Engineer: The target is a HicB-like antitoxin from Eubacteriales: MSLKEYMELPYSMSIIPDTVEGGFTVIFPELPGCMTCGDTIEEAVEMAMDAKKCWLEDAIEMGKKIPLP

The starting antibody Fv, numbered sequentially along each chain, is: VH: QVQLQQSGAELVRPGTSVKISCKASGYLFQYFIYGWVKQRPGHGLEWIGDIYPYNGDTNYNEKFKGKATLTADTSSSTAYMQLSSLTSEDSAVYFCATVSNAKEYWGQGTTLTVSS VL: DIQMTQSSSSFSVSLGDRTTITCKASEDISNKLAWFQQKPGNAPRLLISGASTLRTGVPSRFSGSGSGKDYTLSITSLQTEDVATYYCQQVHTEDSTFGGGTKLEIK

The two are predicted to dock like this:
Amino acid sequence: MSLKEYMELPYSMSIIPDTVEGGFTVIFPELPGCMTCGDTIEEAVEMAMDAKKCWLEDAIEMGKKIPLP
Amino acid sequence: QVQLQQSGAELVRPGTSVKISCKASGYLFQYFIYGWVKQRPGHGLEWIGDIYPYNGDTNYNEKFKGKATLTADTSSSTAYMQLSSLTSEDSAVYFCATVSNAKEYWGQGTTLTVSS
Amino acid sequence: DIQMTQSSSSFSVSLGDRTTITCKASEDISNKLAWFQQKPGNAPRLLISGASTLRTGVPSRFSGSGSGKDYTLSITSLQTEDVATYYCQQVHTEDSTFGGGTKLEIK
Repeated sequence: MSLKEYMELPYSMSIIPDTVEGGFTVIFPELPGCMTCGDTIEEAVEMAMDAKKCWLEDAIEMGKKIPLP
Repeated sequence: QVQLQQSGAELVRPGTSVKISCKASGYLFQYFIYGWVKQRPGHGLEWIGDIYPYNGDTNYNEKFKGKATLTADTSSSTAYMQLSSLTSEDSAVYFCATVSNAKEYWGQGTTLTVSS
Repeated sequence: DIQMTQSSSSFSVSLGDRTTITCKASEDISNKLAWFQQKPGNAPRLLISGASTLRTGVPSRFSGSGSGKDYTLSITSLQTEDVATYYCQQVHTEDSTFGGGTKLEIK
């Protein structure tokens, strides 16, 4: 399965407000360690999509088993 | 922000077991990967393993399989490492740390002394 | 296991000088390398990830380079607070490993 195909799978995304520091944290819980943050939801989600891509690229390169949604 | 508070120093006898705790502040505990690192003078740093509390998945350095057991308790926001069958080779400072692509946080270290 | 070798265990450097610390992997790690700084009594601090990406809050006098098996941490204009032990870590495999460390001292 290619990177493009994985990017189209419906991985869960959690968007969590940071009530202490402000802004938002975005997490893909099914992709361990895949998280980012931003000042707005739009920014945080944008950065999270880049993090998801990087996470999947690294996993494919290493030949790791990639969890399915 | 995450702060990691480890349990205090331990002085134990050979052949026993010890359980070191790593308590995280914040409500995101289960979404961080918690790694454990051993440090002895003259041996540098050794990665022991990690745990992902969201699903309980663990990864272990082969050298520590059978020595270390990693667990996590989401209700107390605490990761644990149990070390069994202790010998003087296990005397070290042990650190917990988060592993993510966002930022890292480290515990203060726990000194374990196994008396001969 | 991928072995990470830091050939120098320690050396002395003058304030303000440029210094480099090397790390060699036993096989290609595709830039999956981190550099850590550790001062006595403290936990390690991540300086560089991905061989060359400087972490937030780390002074710009630190930089990382290299590829394949050979990697370098550079410190320009050495400061007194840079006295520490430096470790490389490969994260290419799940059994990640650290180098043996290089201790910097001030002449």

Analyst: All structures and effects here come from comparing computer predictions, not from measurements.

Engineer: What does V to D at position 99 of VH do?

Analyst: This CDR-H3 valine only grazes target G33, and the mutation is predicted to be neutral. The pose shifts, and the aspartate forms a salt bridge with target K64 but lies near target D58, so attraction and repulsion may cancel.

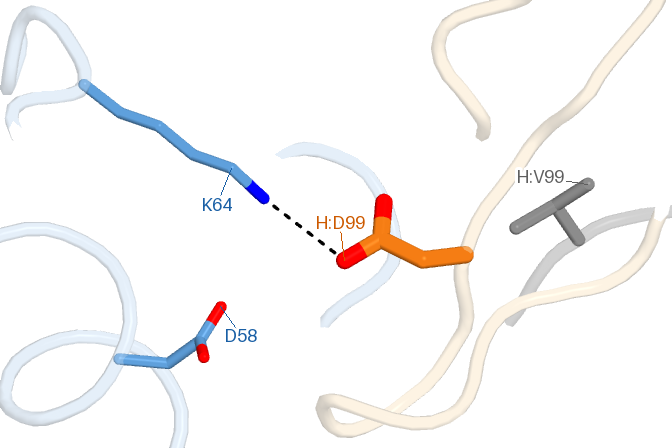
VH V to D at position 99 near D58 and K64, with the old side chain gray, the new orange and target residues blue. In every panel, a dashed line is a polar contact in that particular model; the text follows the consensus of the predictions, so the two can differ.

Engineer: And S to M at position 100 of VH?

Analyst: The serine rests against target M35. Predicted affinity rises, making this the working design. Methionine probably offers M35 more nonpolar surface, though the pose also shifts, bringing VH Y31 and F32 against target G33.

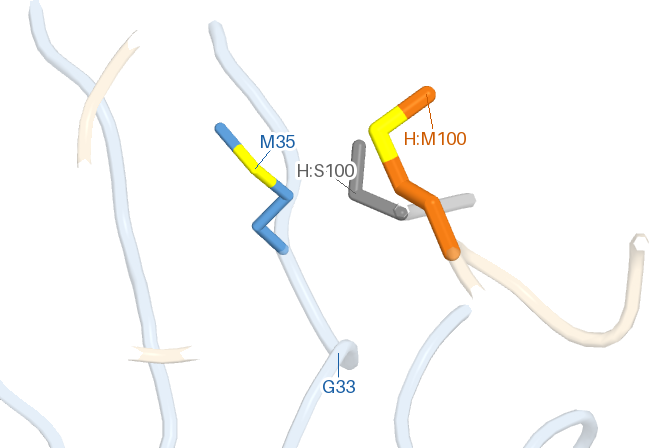
VH S to M at position 100, with target G33 and M35.

Engineer: What about Y to E at position 52 of VH, with S to I at position 49 of VL?

Analyst: The CDR-H2 tyrosine covers target P29 and P32 and hydrogen-bonds to P29's backbone; the framework serine bonds to target E61 and touches M62. The pair is expected to hurt badly. Both hydrogen bonds vanish and glutamate loses P29, although isoleucine contacts E61 and M62. Either mutation could be responsible.

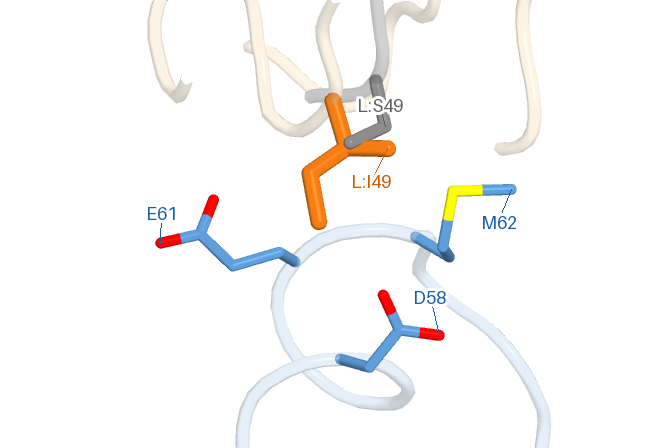
VL S to I at position 49, with target D58, E61 and M62.

Engineer: How does K to I at position 32 of VL fare?

Analyst: This CDR-L1 lysine now lies against target G63. Predicted affinity holds steady. Isoleucine keeps that contact and adds target M62, so the positive charge seems dispensable.

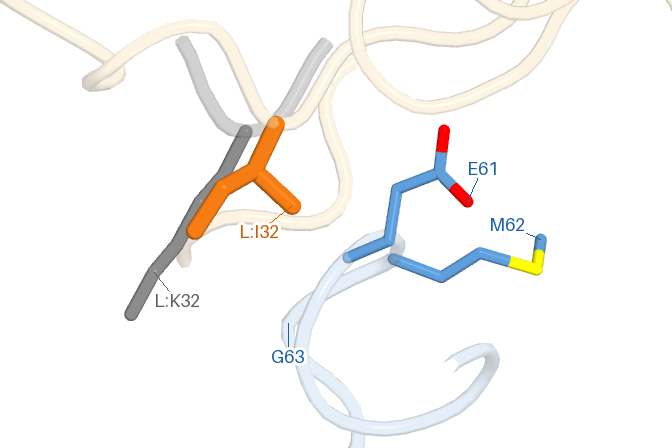
VL K to I at position 32, with target E61, M62 and G63.

Engineer: Suppose we combine N to L at position 101 of VH and S to G at position 49 of VL.

Analyst: The asparagine hydrogen-bonds to the backbone of target G33 and M35, the serine to E61. The design performs about the same in silico. Those bonds disappear, as does VL T53's bond to E61, while VL R55 gains target M62. The contacts don't explain this tolerance.

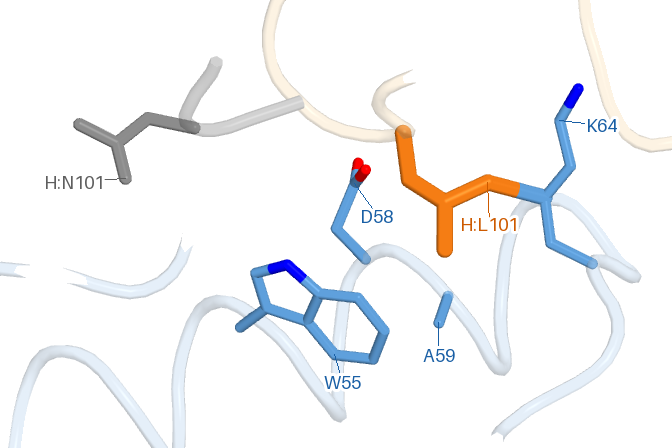
VH N to L at position 101, the old binder overlaid on the new pose, with target W55, D58, A59 and K64.

Engineer: Next is Y to K at position 31 of VH, with T to K at position 53 of VL.

Analyst: The CDR-H1 tyrosine sits on target I27 and P29, its backbone bonded to G33; the CDR-L2 threonine hydrogen-bonds to target E61. Predicted affinity falls sharply. VL K53 forms a salt bridge with E61, but VH K31 and Y52 lose P29, and VH L28 loses target I16 and T25. That nonpolar patch appears to loosen.

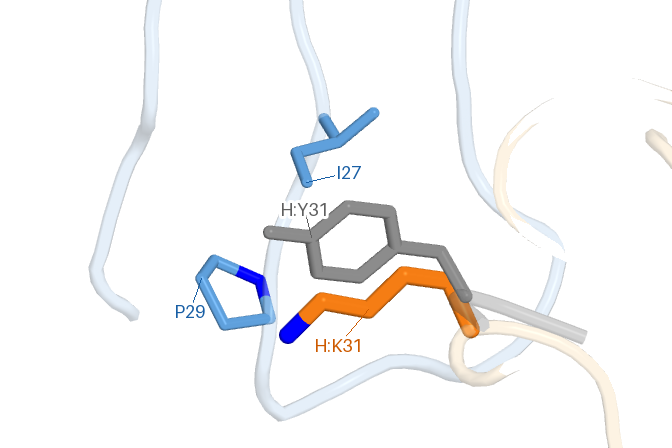
VH Y to K at position 31, with target I27 and P29.

Engineer: And Y to Q at position 31 of VH, with T to V at position 53 of VL?

Analyst: Replacing those same partners of target I27, P29 and E61 is predicted to be strongly deleterious. Glutamine misses P29, and valine cannot hydrogen-bond to E61. Both losses may contribute.

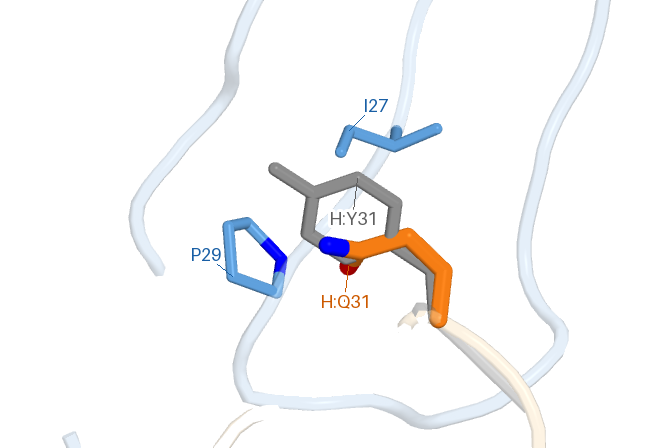
VH Y to Q at position 31, with target I27 and P29.

Engineer: What happens with V to T at position 91 of VL?

Analyst: This CDR-L3 valine touches target M62. The mutation is expected to help and joins the working design. Similarly shaped threonine keeps the contact and adds a hydrogen bond to M62's backbone, the likely source of the gain.

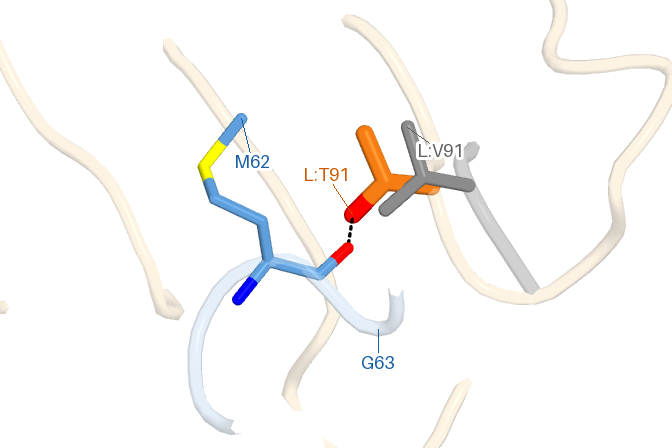
VL V to T at position 91, with target M62 and G63.

Engineer: Take Y to N at both positions 31 and 52 of VH.

Analyst: These rings share target P29, and respectively touch I27 and P32. The design underperforms heavily in silico. N31 keeps only its backbone bond and N52 hardly reaches P32. Small polar side chains probably cannot cover this hydrophobic surface.

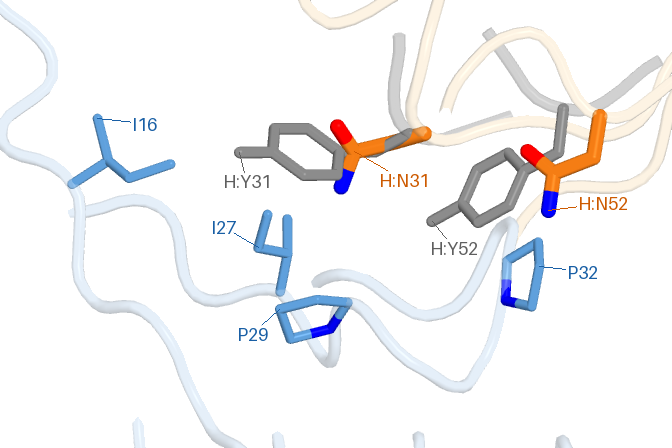
VH Y to N at positions 31 and 52, with target I16, I27, P29 and P32.

Engineer: What about A to L at position 102 of VH?

Analyst: The alanine touches target D58. The mutation is predicted to be neutral and is not kept. Leucine also reaches target C54, but VH L28 loses T25, perhaps offsetting that.

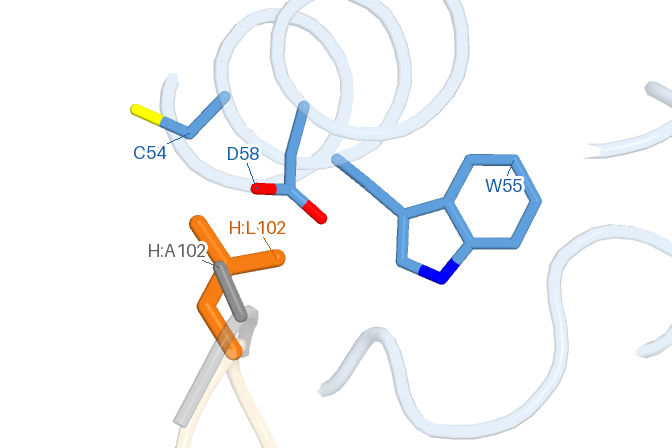
VH A to L at position 102, with target C54, W55 and D58.

Engineer: And Y to M at position 31 of VH, alone?

Analyst: Here the ring covering target I27 and P29 is the only thing replaced, and predicted affinity falls. Methionine retains both contacts, while VH L28 loses T25. A flat, rigid ring probably fits better than a flexible chain.

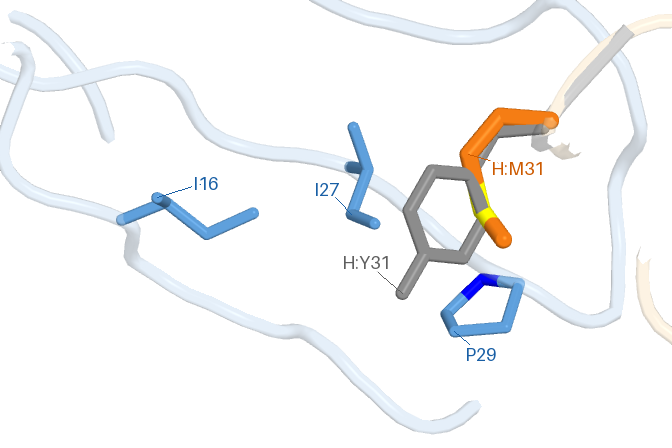
VH Y to M at position 31, with target I16, I27 and P29.

Engineer: In VL, what of R to K at position 55 with E to D at position 94?

Analyst: The arginine forms a salt bridge with target D58, and the glutamate brushes target K65. Predicted affinity is essentially unchanged. Lysine preserves the bridge, and the shorter aspartate gives up only a marginal contact.

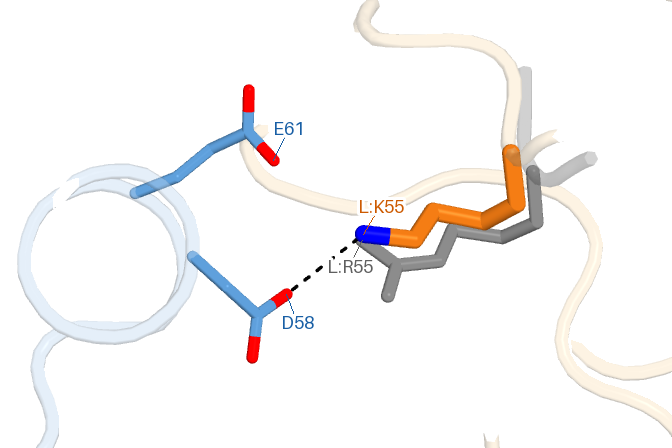
VL R to K at position 55, with target D58 and E61.

Engineer: Now I to L at position 33 and A to L at position 102, both in VH.

Analyst: The isoleucine contacts target P32, the alanine D58. This design outperforms in silico, and both mutations enter the working design. L33 stays on P32 and L102 adds target C54. Since L102 alone was neutral, L33 may fit better, or the two may cooperate.

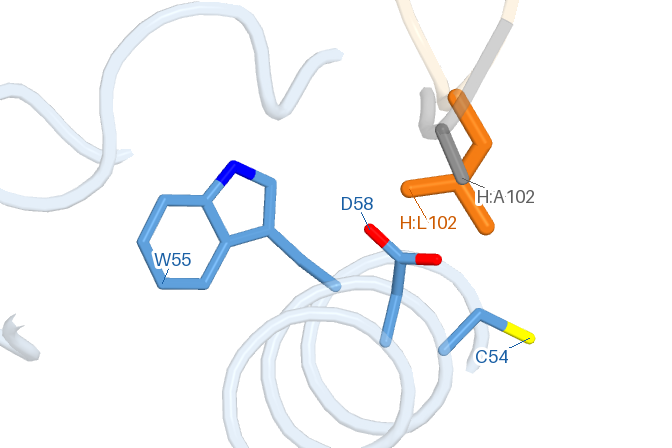
VH A to L at position 102, with target C54, W55 and D58.

Engineer: How about L to M at position 28 and Y to T at position 52 of VH?

Analyst: The leucine lies on target I16 and T25, the tyrosine on P29 and P32. The combination is predicted to be deleterious. Methionine trades T25 for M35; threonine loses P29 and its hydrogen bond. The missing ring is a plausible cause, though not isolated.

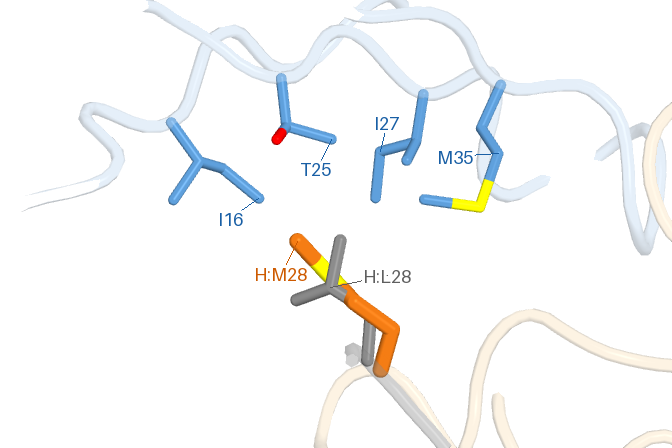
VH L to M at position 28, with target I16, T25, I27 and M35.

Engineer: And F to L at position 32 of VH?

Analyst: The phenylalanine contacts target G33 and M35. The mutation is expected to make little difference. Leucine only skims both, suggesting this ring contributes little.

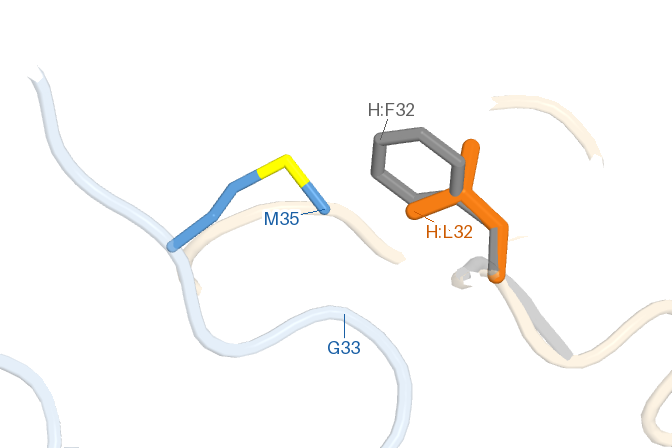
VH F to L at position 32, with target G33 and M35.

Engineer: What does V to D at position 99 of VH do in the current working design?

Analyst: The valine still only grazes target G33, and the prediction is again neutral. Aspartate does likewise, now without a salt bridge, so the position looks peripheral.

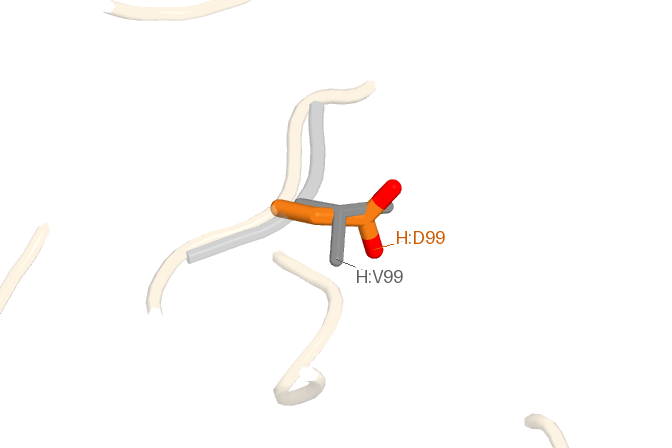
VH V to D at position 99, with no target residue close enough to draw.

Engineer: What about K to D at position 32 of VL?

Analyst: The lysine touches target M62 and G63. Predicted affinity falls. Aspartate loses G63, and VL S49 loses its bond to target E61. Since isoleucine was tolerated earlier, a short, negative side chain near E61 is the likely problem.

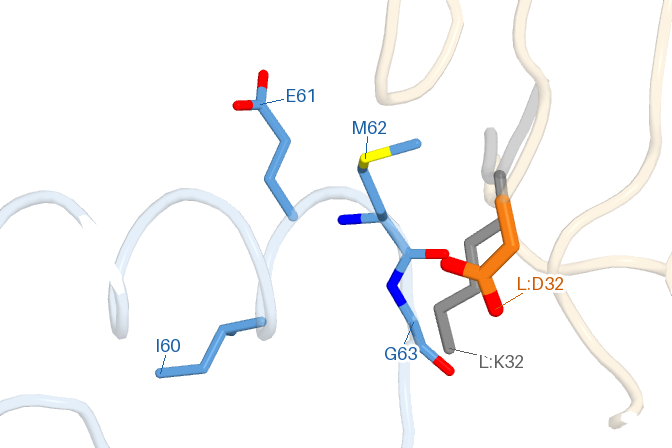
VL K to D at position 32, with target I60, E61, M62 and G63.

Engineer: And F to L at position 32 of VH, with H to G at position 92 of VL?

Analyst: The phenylalanine meets target G33 and M35; the histidine has no consistent partner. The pair is predicted to be neutral. Leucine keeps M35 and glycine just brushes target M62 and G63, so neither original side chain seems essential.

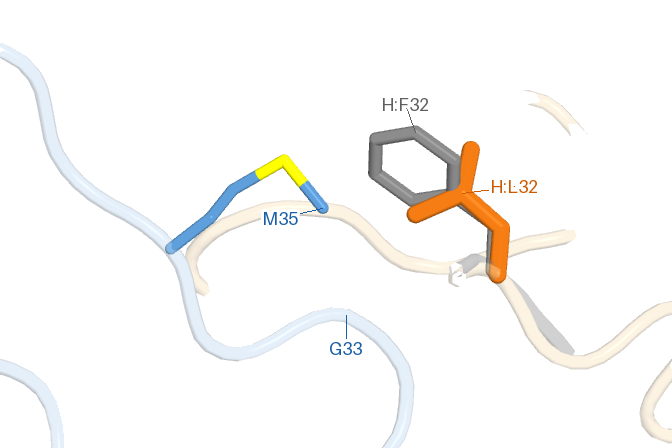
VH F to L at position 32, with target G33 and M35.

Engineer: Which design is best overall?

Analyst: The working design with VH L33, M100 and L102 and VL T91, which far outperforms the start in silico and has a confidently predicted interface: VH: QVQLQQSGAELVRPGTSVKISCKASGYLFQYFLYGWVKQRPGHGLEWIGDIYPYNGDTNYNEKFKGKATLTADTSSSTAYMQLSSLTSEDSAVYFCATVMNLKEYWGQGTTLTVSS VL: DIQMTQSSSSFSVSLGDRTTITCKASEDISNKLAWFQQKPGNAPRLLISGASTLRTGVPSRFSGSGSGKDYTLSITSLQTEDVATYYCQQTHTEDSTFGGGTKLEIK

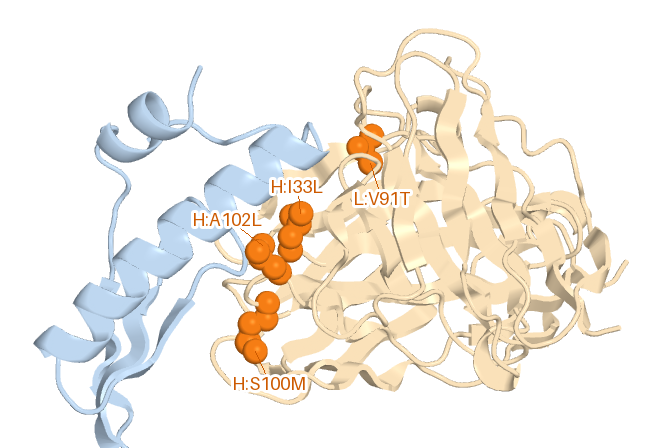
The final complex, target pale blue and binder pale orange, with side chains that differ from the start as orange spheres.

Engineer: What does this target want from a binder?

Analyst: The predictions favor aromatic cover for target I27, P29 and P32, supplied by VH Y31 and Y52. Every design replacing either fared worse, though only position 31 was changed alone. They also favor methionine at VH 100 against target M35, and leucines together at VH 33 and 102, against P32 and C54.

On the target's helical side, they favor VL T91 bonding to M62's backbone, while a basic residue at VL 55 pairs with D58. VH 32 and 99 look tolerant. Avoid trading the two tyrosines for polar or flexible side chains, and avoid aspartate at VL 32, near the target's acidic E61.